The target is an SRPBCC family protein from Streptococcus.

Target sequence: MKTYTDKLVVNMKAEVAWEALKMMDKWLPNLSTNQAIHFEGGEDFFYEGRKYDIVTKEGIKMSCEISEVNEEAFWIEIHARHSLLHSILNCQVIPLTSSSCQLVRTQSYPGFVGFLFNLFFKRREAGETSEYLEVWKNYAQNQFQTL

Starting nanobody (VHH), numbered sequentially along the chain: QVQLVESGGGLVQAGGSLRLSCAASGRTDKINKYGWYRQAPGKQRELVAAINRDGRPTYGDFVKGRFTISRGNAKNTVYLQMNSLSVEDTAVYYCAARILVFTDEQNPTPKRIDYWGQGTQVTVSS

Backbone model:
Amino acid sequence: MKTYTDKLVVNMKAEVAWEALKMMDKWLPNLSTNQAIHFEGGEDFFYEGRKYDIVTKEGIKMSCEISEVNEEAFWIEIHARHSLLHSILNCQVIPLTSSSCQLVRTQSYPGFVGFLFNLFFKRREAGETSEYLEVWKNYAQNQFQTL
Amino acid sequence: QVQLVESGGGLVQAGGSLRLSCAASGRTDKINKYGWYRQAPGKQRELVAAINRDGRPTYGDFVKGRFTISRGNAKNTVYLQMNSLSVEDTAVYYCAARILVFTDEQNPTPKRIDYWGQGTQVTVSS
Repeated sequence: MKTYTDKLVVNMKAEVAWEALKMMDKWLPNLSTNQAIHFEGGEDFFYEGRKYDIVTKEGIKMSCEISEVNEEAFWIEIHARHSLLHSILNCQVIPLTSSSCQLVRTQSYPGFVGFLFNLFFKRREAGETSEYLEVWKNYAQNQFQTL
Repeated sequence: QVQLVESGGGLVQAGGSLRLSCAASGRTDKINKYGWYRQAPGKQRELVAAINRDGRPTYGDFVKGRFTISRGNAKNTVYLQMNSLSVEDTAVYYCAARILVFTDEQNPTPKRIDYWGQGTQVTVSS
């Protein structure tokens, strides 16, 4: 199973980066690959079992679910599906110092359909992984840090 | 190590209710979530309900509001209240607990360690 992993060291407390990740509904539309996010309102976005849809710039609807969360480890797993394509996203914040941490994102595509997708789109997926980390960082800086 | 012991199974008439209990012992402070699964003869094991550390439940589609998962005050006991039972609910019901182990910074996918109880039979008669 092919995976796309990227890491980004940031000058903020791990808790700040984690809170920003939990507000992903606010910044996911800012990725260059995304057009919109849709989910049922009426409560806070972030919880284990949250379902949402990402509409890509190409008009593809990815049906997403936050399938598992561990607050103590600053870790989540998200499953996304479109037709037979299944992707798994893992995000983690790893504390480094009292004022710095590492953002980690891994995306994988299990199964035969995922294997075919990787053969044709691997460069696009690598770029999306890096952009995800940058947009996440920028949101955390703009929302929770001041200079 | 986690040990899980189920109780509360048995024979019940259709339309009736049962309450299953699961007592956990060992490293229960590391459990990321508990679940109830069931397996009928000749069928695959399927999720009935799960409850995470925050106490938020999830349910299999077939539950349709009939079952409720909950945790006891001490957080090491898990219950499944089953109402409006039908013959289709006849199965062995298993308690499960999951621990996540984060050992590799280069691969943030944790190792999942699942612990299972021995199962308790639920039989619904028409």

All structures and outcomes described here were computed with a structural model, so they are plausible predictions that no measurement has verified.

Round 1 made the mutation P108G in the binder's CDR3. Pro108 lay against the target's Asn90, Gln92, Val104 and Thr106, and its backbone hydrogen-bonded to the target's Trp75. The modelled interface improved, and this variant became the baseline, the design on which further mutations were tested. Glycine gave up the packing but kept the backbone bond. Elsewhere, the binder's Lys33 gained a hydrogen bond to the backbone of target Ser67, Asn52 gained one to target Glu48, and Gln106 settled against target Ile94. A more flexible backbone probably let the loop seat itself better.

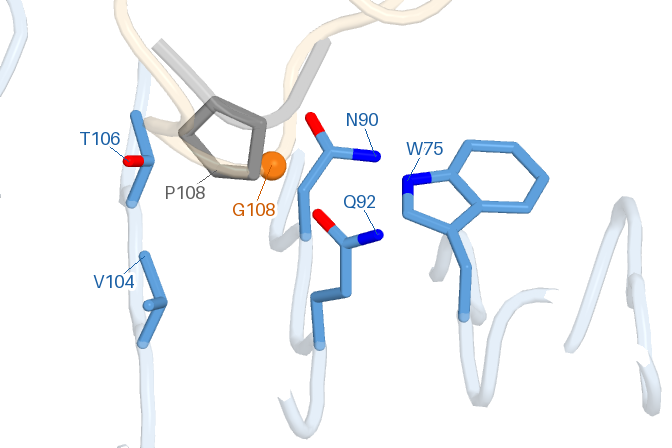
P108G, with the old side chain in gray, the new residue in orange and target residues Trp75, Asn90, Gln92, Val104 and Thr106 in blue. Here and below, any dashes link polar atoms that lie close in one sampled model; the description keeps to bonds found in a majority of the models.

In round 2, R98Y replaced a CDR3 arginine that formed a salt bridge with Glu68, on a strand of the target. Computed binding went down sharply. The tyrosine touched Glu68 and hydrogen-bonded to it, but the binder's Asn32 lost its bond to the backbone of target Val69, and Lys33 lost its bond to target Ser67 and its packing against Glu68. A neutral ring seemed a poor substitute for the charge, and its bulk may have displaced CDR1.

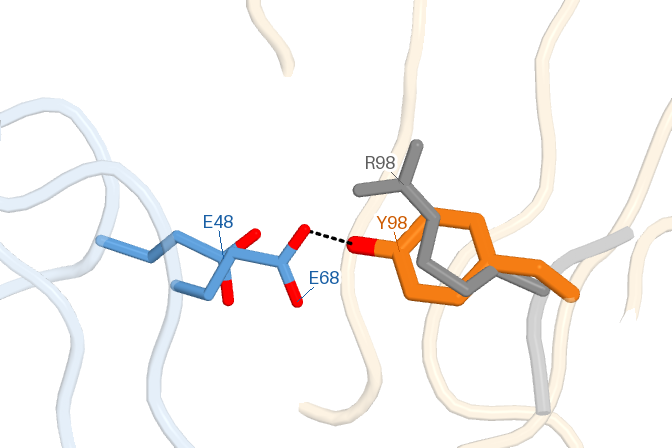
R98Y, shown with target residues Glu48 and Glu68.

Round 3 tested N32R in CDR1, where Asn32 hydrogen-bonded to the target's Glu68 and Asn70 and to the backbone of Val69. The variant greatly underperformed the baseline in silico. The arginine could not be placed reliably, so its contacts offered no explanation, although it may simply have been too long for the site.

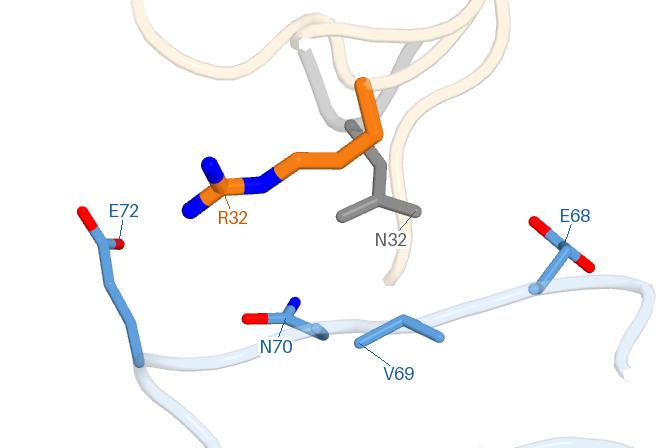
N32R, shown with target residues Glu68, Val69, Asn70 and Glu72.

Round 4 introduced T109I in CDR3, where the threonine rested on the target's strand residues Asn90 and Thr106. The mutation was computed to be favorable and joined P108G in the baseline. Isoleucine touched only Thr106, and the bond from binder Lys33 to target Ser67 disappeared, so the contacts did not account for the gain. One possibility is that a nonpolar side chain cost less to bury than a hydroxyl group.

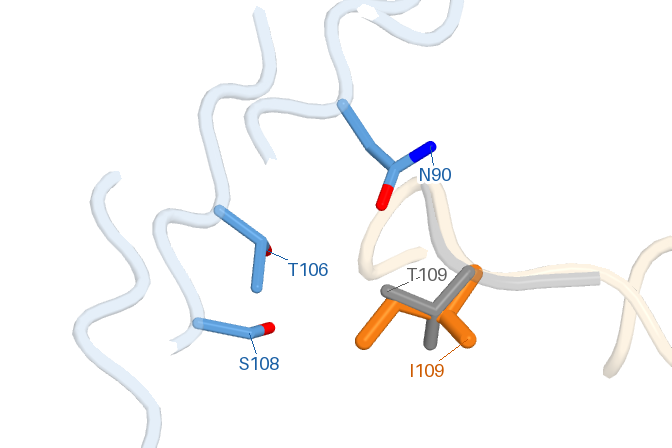
T109I beside target residues Asn90, Thr106 and Ser108.

In round 5, E105S changed a CDR3 glutamate whose backbone hydrogen-bonded to the target's Lys7. Computed binding was essentially unchanged, and the baseline kept Glu105. Serine made no lasting contact with the target, while the binder's Phe102 and Ile109 picked up packing against target Asn70 and Asn90, respectively. These shifts may have offset one another, with the glutamate side chain itself contributing little.

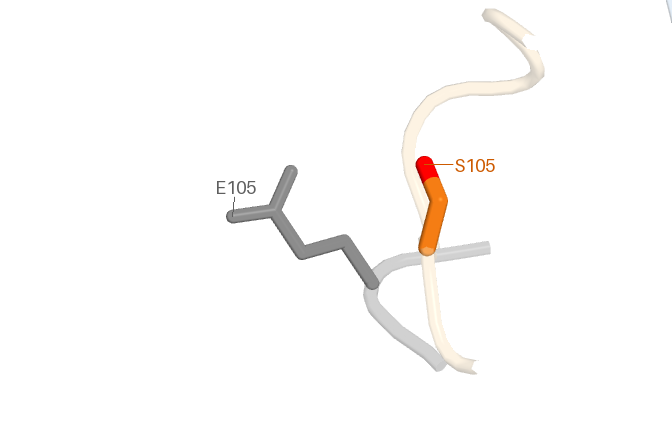
E105S, with no target residue near enough to be drawn.

Round 6 made R112K in CDR3, at an arginine that formed salt bridges with the target's Glu68 and Glu77. This mutation was expected to enhance affinity, and the baseline became P108G/T109I/R112K. Lysine paired with the same glutamates, and the binder's Ile109 came into contact with target Asn90. Since the charge was conserved, the benefit perhaps came from lysine's smaller charged group fitting more easily between the carboxylates.

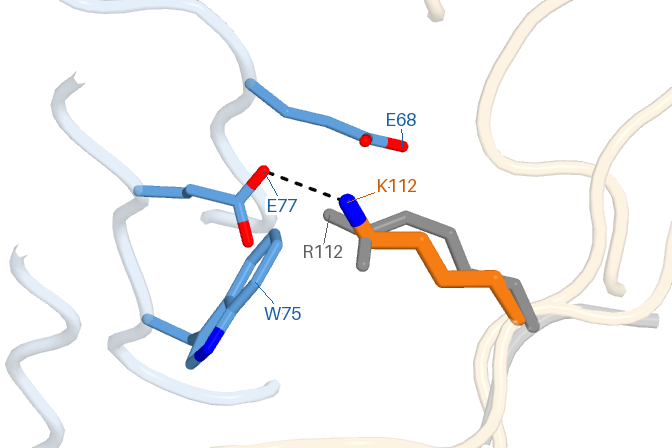
R112K among target residues Glu68, Trp75 and Glu77.

Round 7 tried N32G in CDR1. Asn32 still hydrogen-bonded to target Glu68, Val69 and Asn70, and in this baseline also leaned against Asn70. The modelled interface deteriorated. Glycine had no persistent contact with the target, and new packing between binder Leu100 and target Asn70 did not compensate. Loss of the amide's hydrogen bonds was the likely cause.

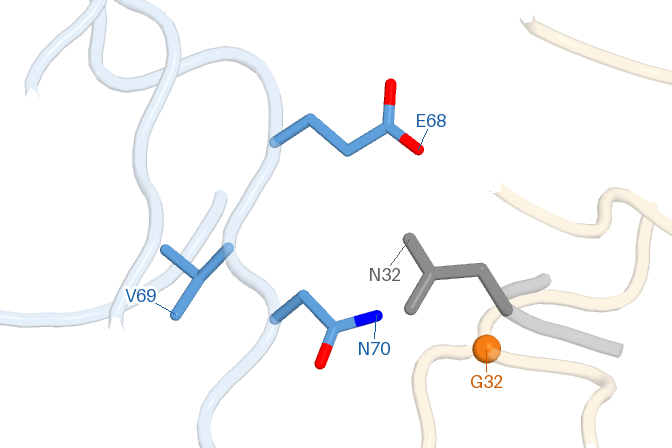
N32G beside target residues Glu68, Val69 and Asn70.

In round 8, L100Y altered a CDR3 leucine that sat against the target's Trp75. The mutation was computed to be strongly unfavorable. Tyrosine contacted target Glu68, Asn70 and Trp75 and hydrogen-bonded to Glu68. However, the binder's Asn32 lost its hydrogen bonds to Glu68 and Asn70, and its neighbor Lys33 no longer packed against Glu68. The larger ring apparently made its contacts at the expense of more valuable ones from CDR1.

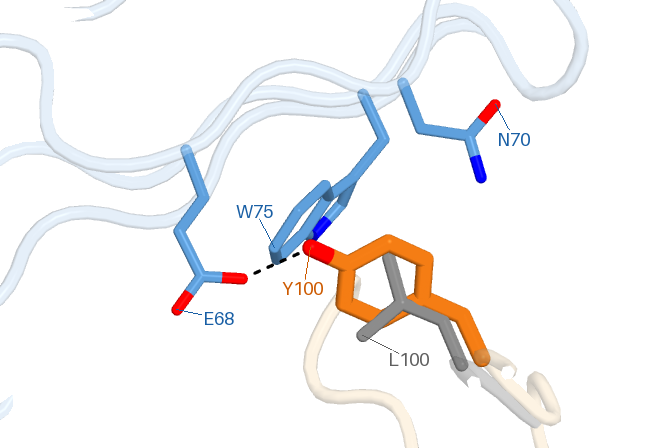
L100Y with target residues Glu68, Asn70 and Trp75.

Round 9 moved to CDR2 with N52Y. Asn52 touched Glu48, in a target loop, and hydrogen-bonded to it. The variant underperformed the baseline in silico. Tyrosine stayed against Glu48 without the hydrogen bond, and binder Ile109 drew away from target Asn90. The short amide was probably better placed than a long phenol to donate to that carboxylate.

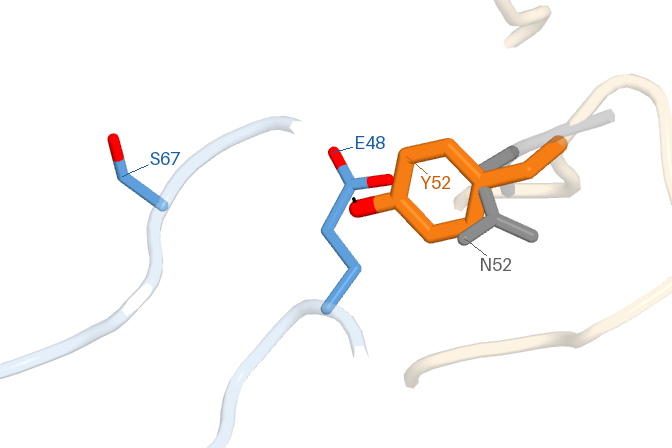
N52Y near target residues Glu48 and Ser67.

Round 10 tested N32M, replacing the CDR1 amide that bonded to target Glu68, Val69 and Asn70. Computed binding went down. Methionine only grazed those residues, while binder Leu100 gained contact with target Asn70 and binder Ile109 lost contact with target Asn90. A largely nonpolar side chain presumably could not satisfy this polar patch.

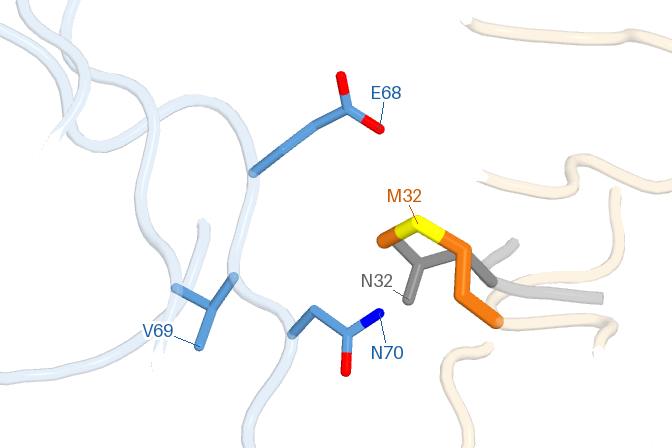
N32M, shown with target residues Glu68, Val69 and Asn70.

In round 11, R98L put leucine in place of the CDR3 arginine that paired with target Glu68. The mutation was expected to reduce affinity. Leucine scarcely reached Glu68, and binder Asn32 lost its bond to the backbone of target Val69, as it had with R98Y. Together, the two variants suggested that Arg98 both complemented the target's charge and helped hold CDR1 in position.

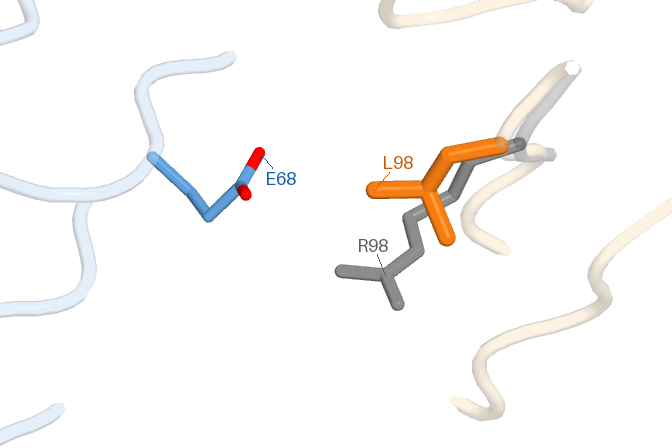
R98L beside target residue Glu68.

Round 12 made I109V in CDR3, where isoleucine lay across target Asn90 and Thr106. The variant performed on a par with the baseline in silico, and Ile109 was retained. Valine kept the same contacts, which suggested that isoleucine's extra carbon mattered little.

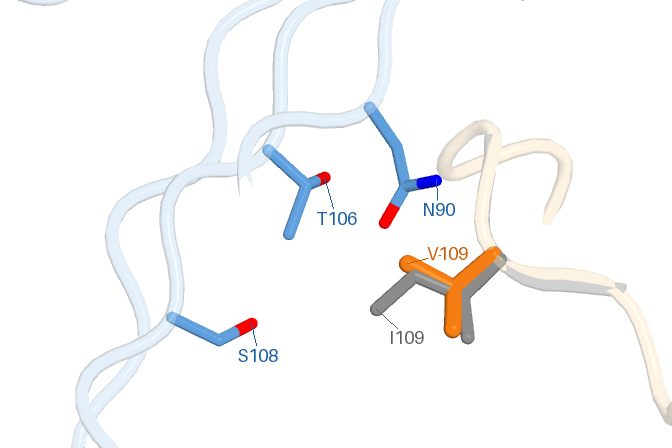
I109V with target residues Asn90, Thr106 and Ser108.

Round 13 introduced F102L in CDR3. The phenylalanine nestled against the target's helical Ala73 and its strand residues Trp75 and Gln92. With leucine, the modelled interface deteriorated. Of those partners only Trp75 remained, and the loop's other contacts shifted: Glu105 lost its bond to target Lys7, Ile109 left target Asn90, and Asp104 replaced Gln106 against target Ile94. The broad aromatic ring probably anchored CDR3 across a surface that leucine could not span.

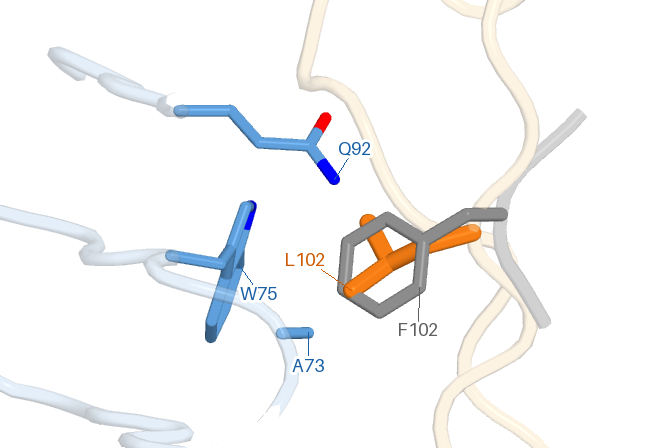
F102L among target residues Ala73, Trp75 and Gln92.

In round 14, P110L changed a CDR3 proline that rested on target Trp75. Computed binding went down steeply. Leucine still touched Trp75, but the binder's Phe102 no longer did. Binder Glu105 and Gln106 also lost their respective contacts with target Lys7 and Ile94, although Leu100 reached target Asn70. The compact, rigid proline likely shaped the loop while leaving room for Phe102 on the tryptophan.

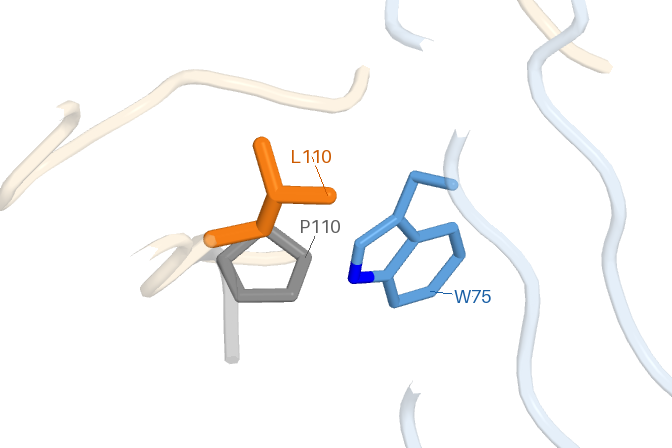
P110L beside target residue Trp75.

Round 15 tested G108P, restoring the starting residue at a CDR3 position where glycine made only a backbone hydrogen bond to target Trp75. The reversal was computed to be unfavorable. Proline kept that bond and added packing against target Asn90, Val104 and Thr106, but backbone hydrogen bonds from binder Glu105 to target Lys7 and from binder Asn107 to target Thr106 were lost. As in round 1, backbone freedom here seemed worth more than side-chain contact.

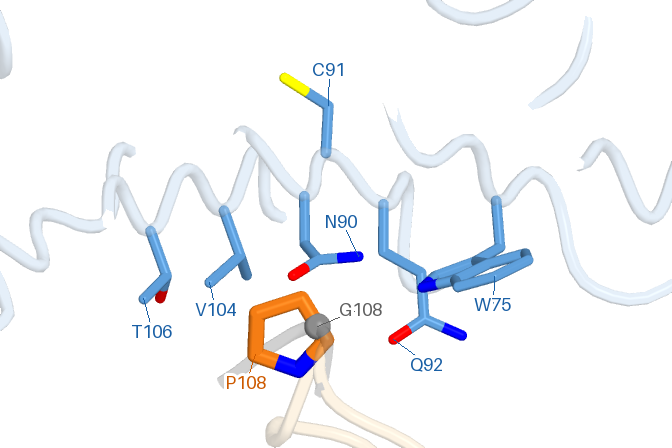
G108P with target residues Trp75, Asn90, Cys91, Gln92, Val104 and Thr106.

Round 16 made I109L, at the CDR3 isoleucine touching target Asn90 and Thr106. The mutation was computed to be roughly neutral and was not carried forward. Leucine kept both partners, though binder Glu105 lost its bond to target Lys7 and binder Gln106 moved off target Ile94. With isoleucine, valine and leucine faring alike, nonpolar character appeared to matter more than exact shape.

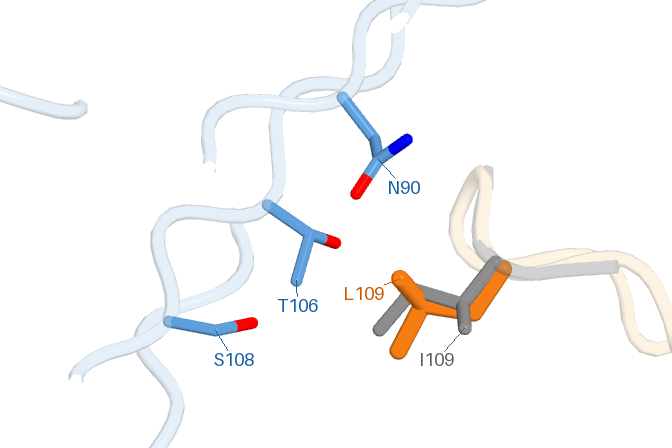
I109L near target residues Asn90, Thr106 and Ser108.

In round 17, N32R was tested on the updated baseline, again replacing the CDR1 asparagine bonded to target Glu68, Val69 and Asn70. It was expected to reduce affinity severely. This time the arginine lay against Asn70, with none of the original hydrogen bonds. Binder Leu100 also met Asn70, while Lys33 and Ile109 lost their packing against target Glu68 and Asn90, respectively. A positive charge near acidic residues apparently could not replace a well-fitted amide.

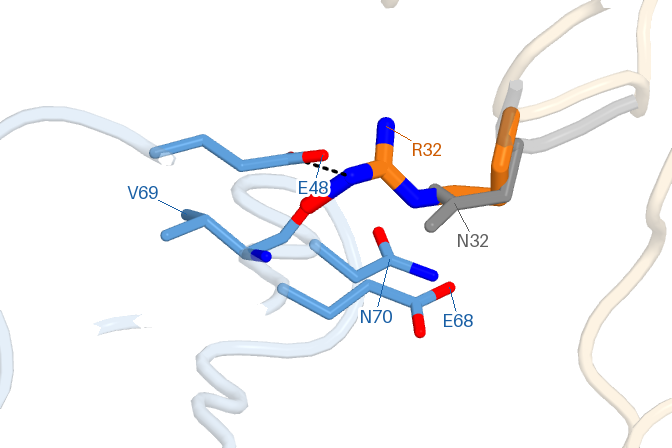
N32R, shown with target residues Glu48, Glu68, Val69 and Asn70.

The best design overall was P108G/T109I/R112K, which far outperformed the starting nanobody in silico and had a confidently predicted interface.

Final sequence: QVQLVESGGGLVQAGGSLRLSCAASGRTDKINKYGWYRQAPGKQRELVAAINRDGRPTYGDFVKGRFTISRGNAKNTVYLQMNSLSVEDTAVYYCAARILVFTDEQNGIPKKIDYWGQGTQVTVSS

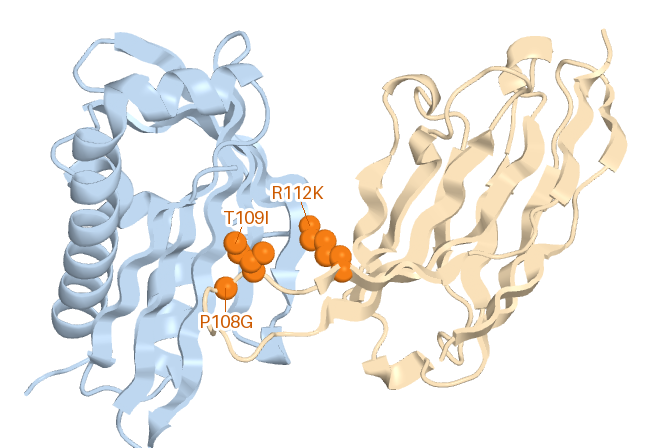
The whole final complex, with the target in pale blue, the binder in pale orange and the side chains that differ from the start as orange spheres.

Against this target, the predictions favored short polar groups and well-placed positive charges around the acidic residues. The binder's position 32 called for asparagine, whose amide can both donate and accept hydrogen bonds, facing target Glu68, Val69 and Asn70. Arg98 and Lys112 were the preferred partners for target Glu68, with Lys112 also reaching target Glu77, and Asn52 suited target Glu48. The binder's Lys33 paired with target Glu48 and Glu68, Arg53 paired with target Glu72, and Arg56 rested on target Tyr47, though these positions were never varied.

Around the target's Trp75, the predictions favored a closely fitted nonpolar cluster from CDR3: leucine at 100, phenylalanine at 102 and proline at 110. They also favored a flexible glycine at 108, which seemed to let the loop's backbone bond to target Lys7 and Thr106, and an aliphatic residue at 109. Position 105 accepted serine about as well as glutamate.

The changes to avoid, by these predictions, were replacing the amides at binder positions 32 and 52, removing the charge at 98, adding bulk at 100 or 110, shrinking the side chain at 102 and stiffening 108. Extra contacts from a single side chain did not help computed binding when they cost other binder residues their hydrogen bonds.